User: The target is a dinitrogenase iron-molybdenum cofactor biosynthesis domain-containing protein from Petrotogaceae, possibly just one domain. The binder is an antibody Fv.

Target: MKIGLSAKSSSANAMVDDRFARGAVYVIYDTETKQYEFITPEELGAHGAGPKAIQLFAEKGVKVIVAPALGQNAYGAAQVAQIETYTQKNGTVEENINAYLNGTLEKITTPKG

Starting design: VH: QVQLVQSGAEVKKPGSSVKVSCKASGGTFRNFGISWVRQAPGQGLEWMGWIHEVIDESNYAQKFQGRVIITADESSNTAYMELNSLKSEDTAVYYCAKLQYFVSSSSPGSSDIYLDIWGQGTMVTVSS VL: DIVLTQTPLSLPVSLGDQASISCRSSQSLVDSYLDNRLHWYLQKPGQSPKLLIYKASNRASGVPDRFSGSGSGTDFTLKISRVEAEDLGVYFCSQVDLSYRITFGAGTKLELK

The predicted pose of the binder on its target:
């Protein structure tokens, strides 16, 4: 399965980004191959950044997103795409992936504002 | 903190089966794996197998392949180990343990597994 | 299969002694980044095993700093700088192989003289 996150740089040792769609780098971890993919987001414009980020992750086959708080549009898009969403902890990409795989992250059930 | 509570002791006859339960509290099986380890009286630890359902991975020790079935039920937050065709040599304490699954950013394509939280054990006695 | 050989099988001590337990692997346990997939457990009398040291040298939560693990490749050592009564029990090393199968050493019983 594939897990998606946003990070401050293209490294599994990078800190997760406080911004989801407007984060510096998108990260995809594949639990089957145990490999990372790093994607620099394209220009997102002023609107629809959240749903566009969700769509990109969905097209890559991501089933789980670890994120800061999600807006209503991003959360709704994730639900439509059957992507589960979890609240990130302050820390690195690696720390958050391991937190998810060991059952210590909380599921997002309420979108932000 | 996650705690694992196992079902009570059992006395079984040779040729029968046993199903031991392992219930988590203080967390859920949703996102973590479970391993089963047994210990015959006065003996060391013998790994039986593990399952991590969310990532769809499992493995069994060759000795138990075909005789052991490990399952998890997310709705009851309970894992099970079933051992079939019991023999007197299967007399042991059976432990469940939470699988700590670790992926490393320093070694892409590698992972490690160790057992960080153990249940209290279930004594299974096989005698006629 | 990988075989773990522990020595000694029995280690009689006096309280306050330094203790040293060896675990030798039939094959190297180091990966490409020198991470060692070797772990130590303590089983106190009448109790379940508990994780003591993971990845050769990292103490598990709540483990006193008098415990230290060292070694790389095939030779690993667990040291206790000053044995206390609560340290008595059986120490097991374990490893995971490339097929994600777990094996244990036979155990070392730490006991009073």
């Amino acid at each position: 399965m594939k897990i998606g996150l946003s990070a401050k740089s293209s490294s599994a040792n990078a800190m997760v980004d406080d911004r989801f769609a407007r984060g510096a780098v998108y990260v995809i971890y594949d639990t089957e191959t145990k490999q990372y993919e790093f994607i620099t987001p394209e220009e997102l414009g002023a609107h629809g950044a959240g749903p566009k980020a969700i769509q990109l992750f969905a097209e890559k086959g991501v089933k789980v997103i670890v994120a800061p708080a999600l807006g209503q549009n991003a959360y709704g898009a994730a639900q439509v795409a059957q992507i589960e969403t979890y609240t990130q902890k302050n820390g690195t990409v690696e720390e958050n992936i391991n937190a998810y795989l060991n059952g210590t992250l909380e599921k997002i059930t309420t979108p932000k504002g | 903190q996650v705690q694992l509570v196992q079902s009570g002791a059992e006395v079984k006859k040779p040729g029968s089966s046993v199903k031991v339960s392992c219930k988590a509290s203080g967390g859920t099986f949703r996102n973590f794996g479970i391993s089963w380890v047994r210990q015959a009286p006065g003996q060391g630890l013998e790994w039986m197998g593990w399952i991590h359902e969310v990532i769809d991975e499992s493995n069994y020790a060759q000795k138990f392949q075909g005789r052991v079935i490990i399952t998890a039920d997310e709705s009851s937050n309970t894992a099970y180990m079933e051992l079939n065709s019991l023999k007197s040599e299967d007399t042991a304490v059976y432990y469940c343990a939470k699988l700590q699954y670790f992926v490393s950013s320093s070694s892409p394509g590698s992972s490690d597994i160790y057992l960080d939280i153990w249940g209290q054990g279930t004594m299974v006695t096989v005698s006629s | 299969d990988i075989v773990l050989t522990q020595t000694p099988l029995s280690l009689p001590v006096s309280l306050g002694d330094q203790a040293s337990i060896s675990c030798r692997s039939s094959q190297s346990l180091v990966d490409s980044y020198l991470d060692n997939r070797l772990h130590w457990y303590l089983q106190k009398p009448g109790q379940s095993p508990k994780l003591l040291i993971y990845k050769a040298s990292n103490r598990a939560s709540g483990v006193p700093d008098r415990f230290s693990g060292s070694g790389s490749g095939t030779d690993f050592t667990l040291k206790i700088s000053r044995v206390e009564a609560e340290d008595l029990g059986v120490y097991f090393c374990s490893q995971v192989d490339l097929s994600y199968r777990i094996t244990f050493g036979a155990g070392t019983k730490l006991e009073l003289k």

How does it sit?

Advisor: All structures and outcomes here come from predicted complexes and their computed interface quality, not from measurement. Numbering is sequential along each chain.

Heavy-chain loops gather around the target helix spanning Glu94 to Asn102. In CDR-H3, Tyr101, Phe102 and Val103 lie against it, while Ser105 hydrogen-bonds to target Glu94. CDR-H2 reaches target Tyr100 and Leu101. Heavy-chain Arg30 and Glu57 form salt bridges with target Glu84 and Lys34, respectively. This design is the first baseline.

User: What does heavy-chain H52Y do?

Advisor: It scores below the baseline and is dropped. Histidine hydrogen-bonds to the backbone of target Leu101, whereas tyrosine cannot be placed reliably. The larger ring may not fit that bond's geometry.

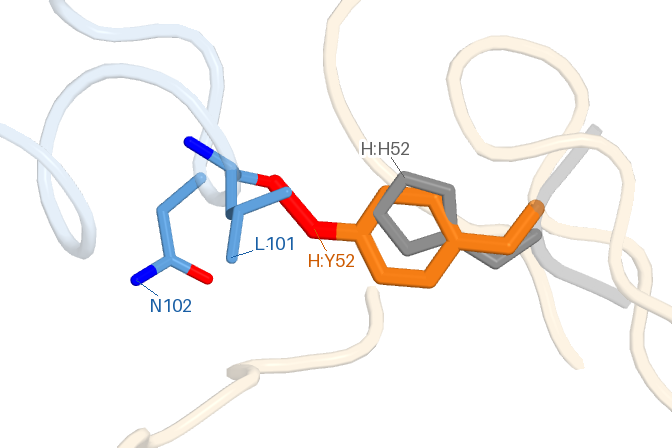
Heavy-chain H52Y beside target Leu101 and Asn102, with the old side chain gray, the new one orange and target residues blue. Here and below, any dashes link polar atoms that lie close in one sampled model; only those that persist from model to model count as bonds in the text.

User: And heavy-chain V103D?

Advisor: Predicted affinity falls. Valine rests against target Tyr29 and Leu101, its backbone bonding to target Asn98. Aspartate's placement is uncertain, and a charge probably suits this hydrophobic patch poorly.

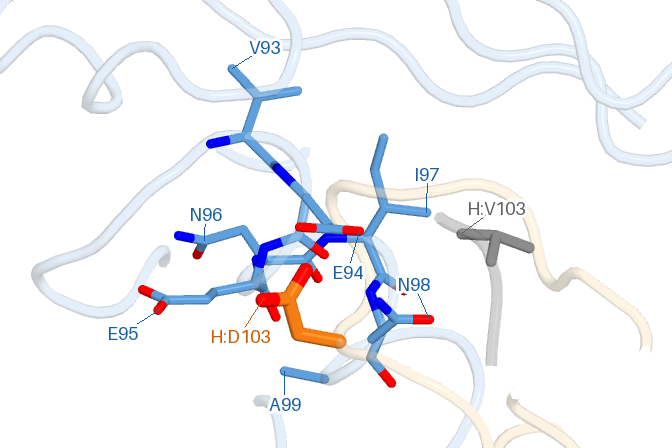
Heavy-chain V103D laid onto the earlier pose, near target Glu94, Ile97 and Asn98.

User: What about heavy-chain G109L?

Advisor: It scores about level, so glycine stays. The backbone hydrogen bond to target Lys34 disappears, and leucine finds no lasting partner. Heavy-chain Ser105 also loses target Asn13, and heavy-chain Ser111 loses Lys34. The contacts don't explain why this costs so little.

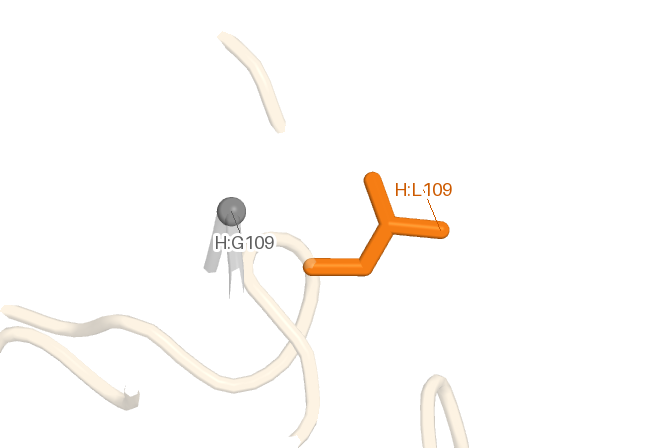
Heavy-chain G109L, with the old binder laid onto the new pose and no target residue close enough to draw.

User: How does heavy-chain S111A fare?

Advisor: It is predicted to bind better and becomes the baseline. Alanine touches target Lys34 as serine does, while heavy-chain Ser105 loses target Ala12 and Asn13. A methyl group may suit the lysine's hydrocarbon stem better than a hydroxyl does.

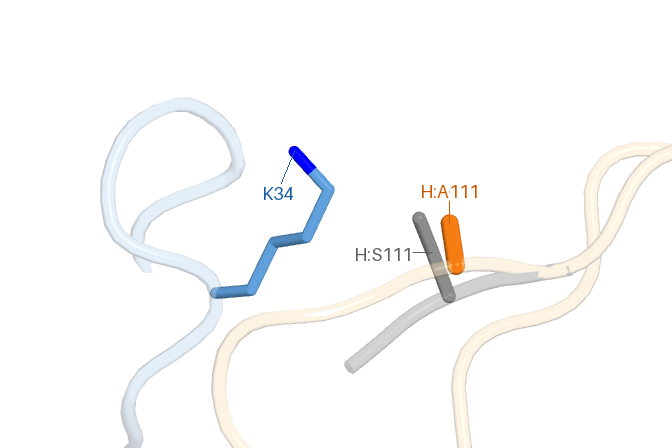
Heavy-chain S111A beside target Lys34.

User: The next round pairs heavy-chain N31H and S104D. What happens?

Advisor: The pair scores below the baseline. Heavy-chain Asn31 only grazes the target in this baseline, and histidine settles against target Tyr86, Tyr100 and Gly103. Aspartate, however, puts a negative charge near target Glu84's counterpart across the site, Glu94, which serine merely brushes. This round cannot separate their effects.

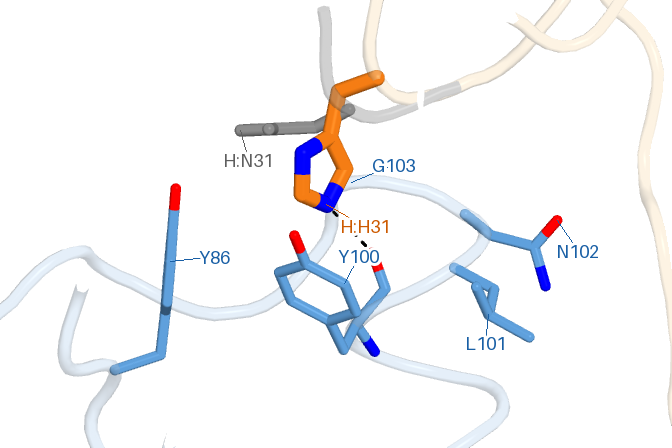
Heavy-chain N31H among target Tyr86, Tyr100 and Gly103.

User: What about heavy-chain F32Y with Y101F?

Advisor: That design is predicted to bind worse. Either ring at heavy-chain position 32 contacts target Asn102. Heavy-chain Phe101 keeps the contacts with target Leu101 and Asn102 but cannot hydrogen-bond to target Lys34. That loss is a plausible cause, though F32Y could contribute.

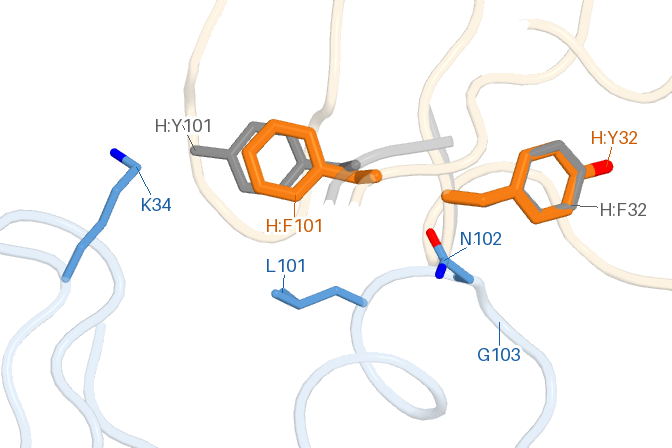
Heavy-chain Y101F and F32Y near target Lys34, Leu101 and Asn102.

User: And heavy-chain S104D alone?

Advisor: Predicted affinity falls. A faint contact with target Glu94 becomes a meeting of like charges, and heavy-chain Ala111 loses target Lys34. The spot may disfavor anything larger than serine, with repulsion adding to the cost.

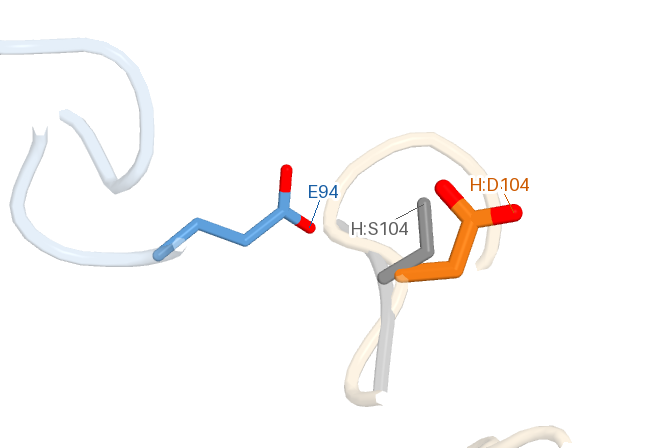
Heavy-chain S104D beside target Glu94.

User: What comes of heavy-chain N31R with light-chain Y100L?

Advisor: Together they score above the baseline, and both are kept. Arginine turns asparagine's glancing contacts into packing and a backbone-to-backbone hydrogen bond with target Gly103. Light-chain Tyr100 only skims target Lys34, and leucine makes no consistent contact. The firmer hold on Gly103 may matter, but neither mutation is isolated.

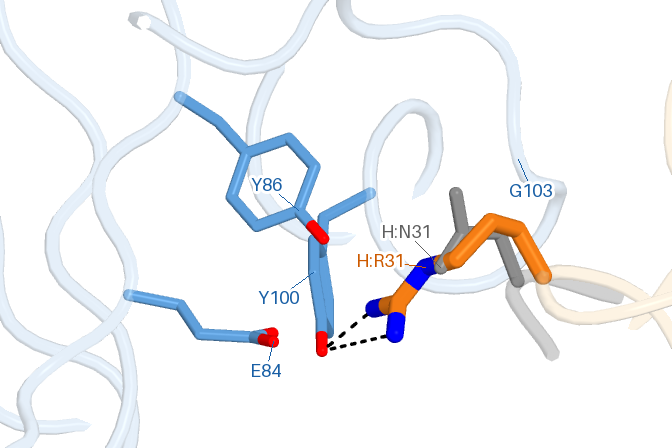
Heavy-chain N31R near target Glu84, Tyr86, Tyr100 and Gly103.

User: How about heavy-chain V103H?

Advisor: It is predicted to bind worse. Histidine keeps target Tyr29 and the backbone bond to target Asn98, but trades target Leu101 for Lys34, while heavy-chain Ile55 picks up Leu101. Taken with V103D, this suggests a preference for a compact, nonpolar side chain.

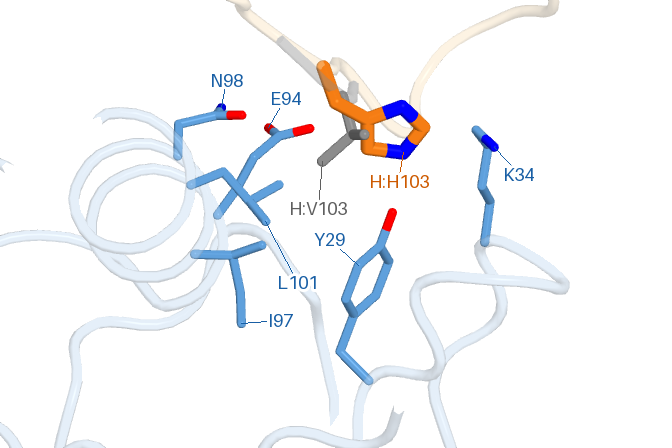
Heavy-chain V103H among target Tyr29, Lys34, Asn98 and Leu101.

User: What does heavy-chain V54A do?

Advisor: Predicted affinity rises, giving a new baseline. Valine scarcely reaches target Met1 and Tyr100 by this stage, whereas alanine sits against Tyr100 and bonds to it through its own backbone. Heavy-chain Ile55 gains target Met1 and Leu101. Less bulk probably lets the loop settle closer.

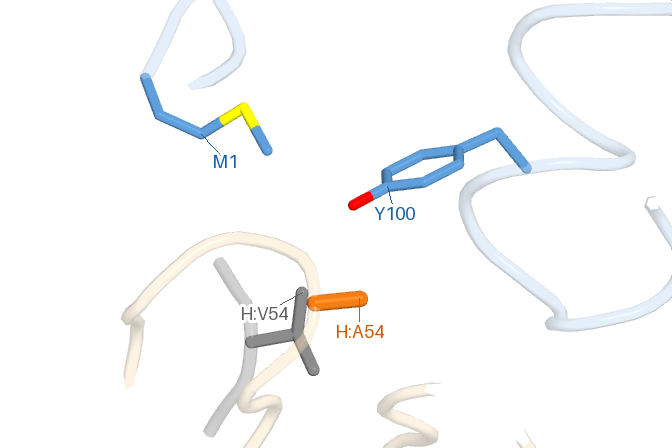
Heavy-chain V54A beside target Met1 and Tyr100.

User: And heavy-chain Q100I?

Advisor: It scores above the baseline and is carried forward. Both residues lie against target Asn102, so the new contacts are elsewhere. Heavy-chain Arg31 bonds to the backbone of target Leu105, and heavy-chain Tyr101 gains packing and a hydrogen bond with target Lys34. The branched, less flexible isoleucine may steady the loop.

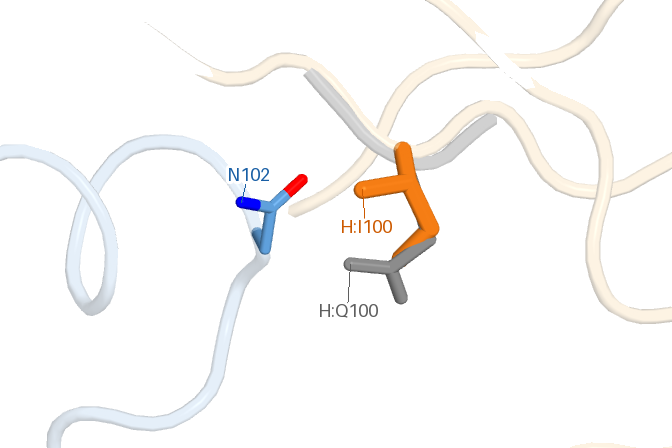
Heavy-chain Q100I beside target Asn102.

User: What happens with heavy-chain S104N and S110N?

Advisor: Predicted affinity falls sharply. Like the serines, the asparagines only brush target Glu94 and Lys34, respectively, but heavy-chain Gly109 loses its backbone bond to Lys34. G109L loses that bond at no clear cost, so the contacts leave this drop unexplained.

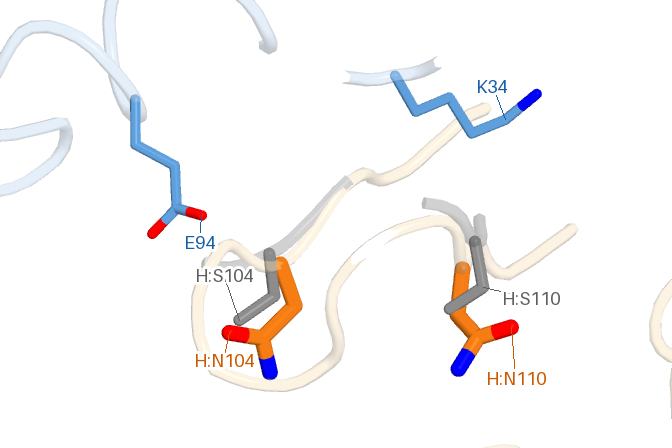
Heavy-chain S104N and S110N near target Glu94 and Lys34.

User: How does heavy-chain S104D fare on the current baseline?

Advisor: It scores far below it. Aspartate again replaces serine's light touch with a like charge near target Glu94, although heavy-chain Ser105 regains its bond to target Asn13. Added bulk and repulsion remain plausible causes.

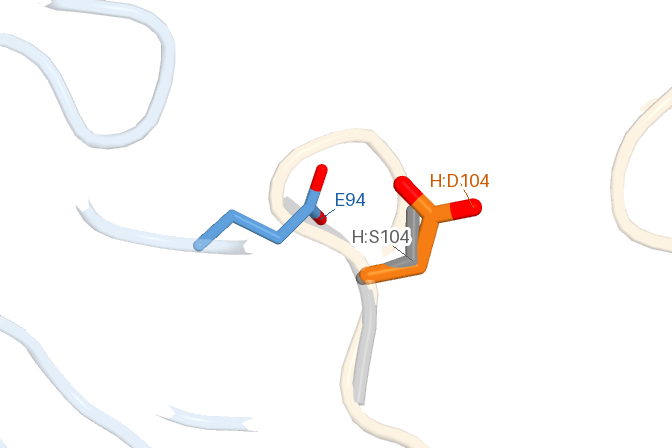
Heavy-chain S104D next to target Glu94.

User: What about heavy-chain E53R with L115F?

Advisor: Predicted affinity is essentially unchanged, and the baseline stays. Neither position holds a stable target contact before or after, which may be why a charge reversal and a larger side chain are tolerated. Heavy-chain Ala54 regains contact with target Tyr100, without evident benefit.

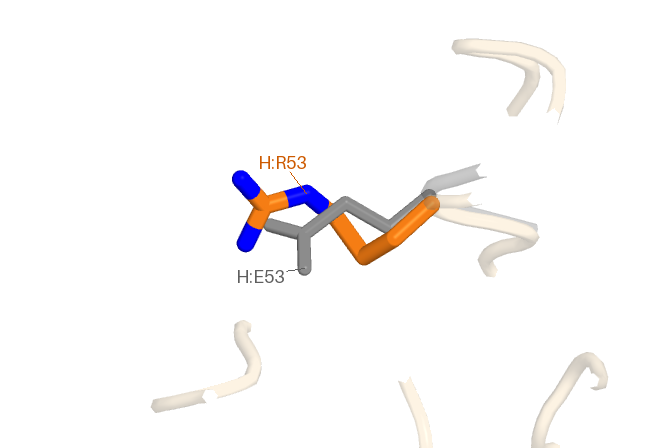
Heavy-chain E53R, with no target residue near enough to draw.

User: And heavy-chain R30S with S104E?

Advisor: This pair is predicted to bind worse. Serine gives up arginine's salt bridge to target Glu84 and finds no replacement. The new glutamate, like heavy-chain Ser104, hardly meets target Glu94. Either the lost bridge or the larger, acidic side chain could be responsible.

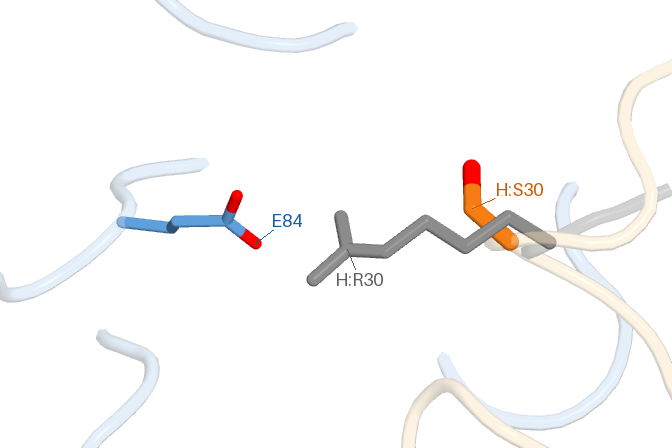
Heavy-chain R30S beside target Glu84.

User: What does heavy-chain Y101F do alone?

Advisor: It scores below the baseline. The ring still lies against target Lys34 and Leu101, and the backbone still bonds to target Asn102, but the hydrogen bond to Lys34 is gone. Heavy-chain Arg31 takes over target Glu84 from Arg30 and releases target Leu105, while heavy-chain Glu57 nears the like-charged target Glu32. Both rounds containing Y101F suggest that the hydroxyl matters.

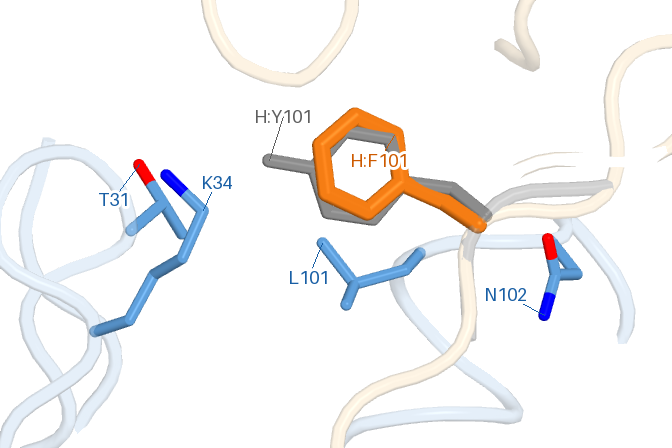
Heavy-chain Y101F among target Thr31, Lys34, Leu101 and Asn102.

User: Which design is best overall?

Advisor: The one carrying heavy-chain N31R, V54A, Q100I and S111A with light-chain Y100L. It is predicted to bind far better than the start, and its interface is modelled with confidence.

Final design: VH: QVQLVQSGAEVKKPGSSVKVSCKASGGTFRRFGISWVRQAPGQGLEWMGWIHEAIDESNYAQKFQGRVIITADESSNTAYMELNSLKSEDTAVYYCAKLIYFVSSSSPGSADIYLDIWGQGTMVTVSS VL: DIVLTQTPLSLPVSLGDQASISCRSSQSLVDSYLDNRLHWYLQKPGQSPKLLIYKASNRASGVPDRFSGSGSGTDFTLKISRVEAEDLGVYFCSQVDLSLRITFGAGTKLELK

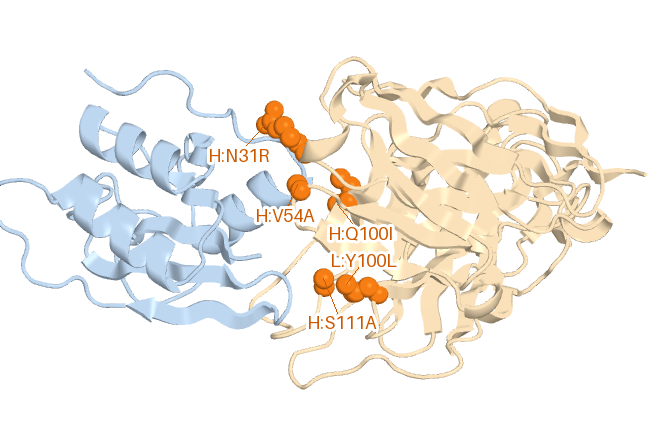
The whole final complex, with the target pale blue, the binder pale orange and side chains that differ from the start as orange spheres.

User: What does this target want from a binder?

Advisor: The predictions favor a heavy-chain interface with hydrophobic packing around target Leu101, bordered by hydrogen bonds. In CDR-H3, that means compact, nonpolar Val103, Tyr101 with its hydroxyl on target Lys34, aromatic Phe102 on target Asn98 and branched Ile100 on target Asn102. Small residues complete the loop, with heavy-chain Ser105 bonding to target Glu94 and heavy-chain Ala111 against Lys34.

In CDR-H2, they favor His52 for its bond to the target backbone, and small Ala54 beside hydrophobic Ile55. In CDR-H1, positive Arg30 pairs with target Glu84, and Arg31 holds the backbone of target Gly103 and Leu105, though neither arginine is tested alone.

They disfavor charged or bulky polar replacements for heavy-chain Val103, tyrosine in place of His52 and removal of Tyr101's hydroxyl. Heavy-chain position 104, beside target Glu94, is best left small and uncharged, since every design with aspartate, glutamate or asparagine there scores below its baseline, although only aspartate is isolated.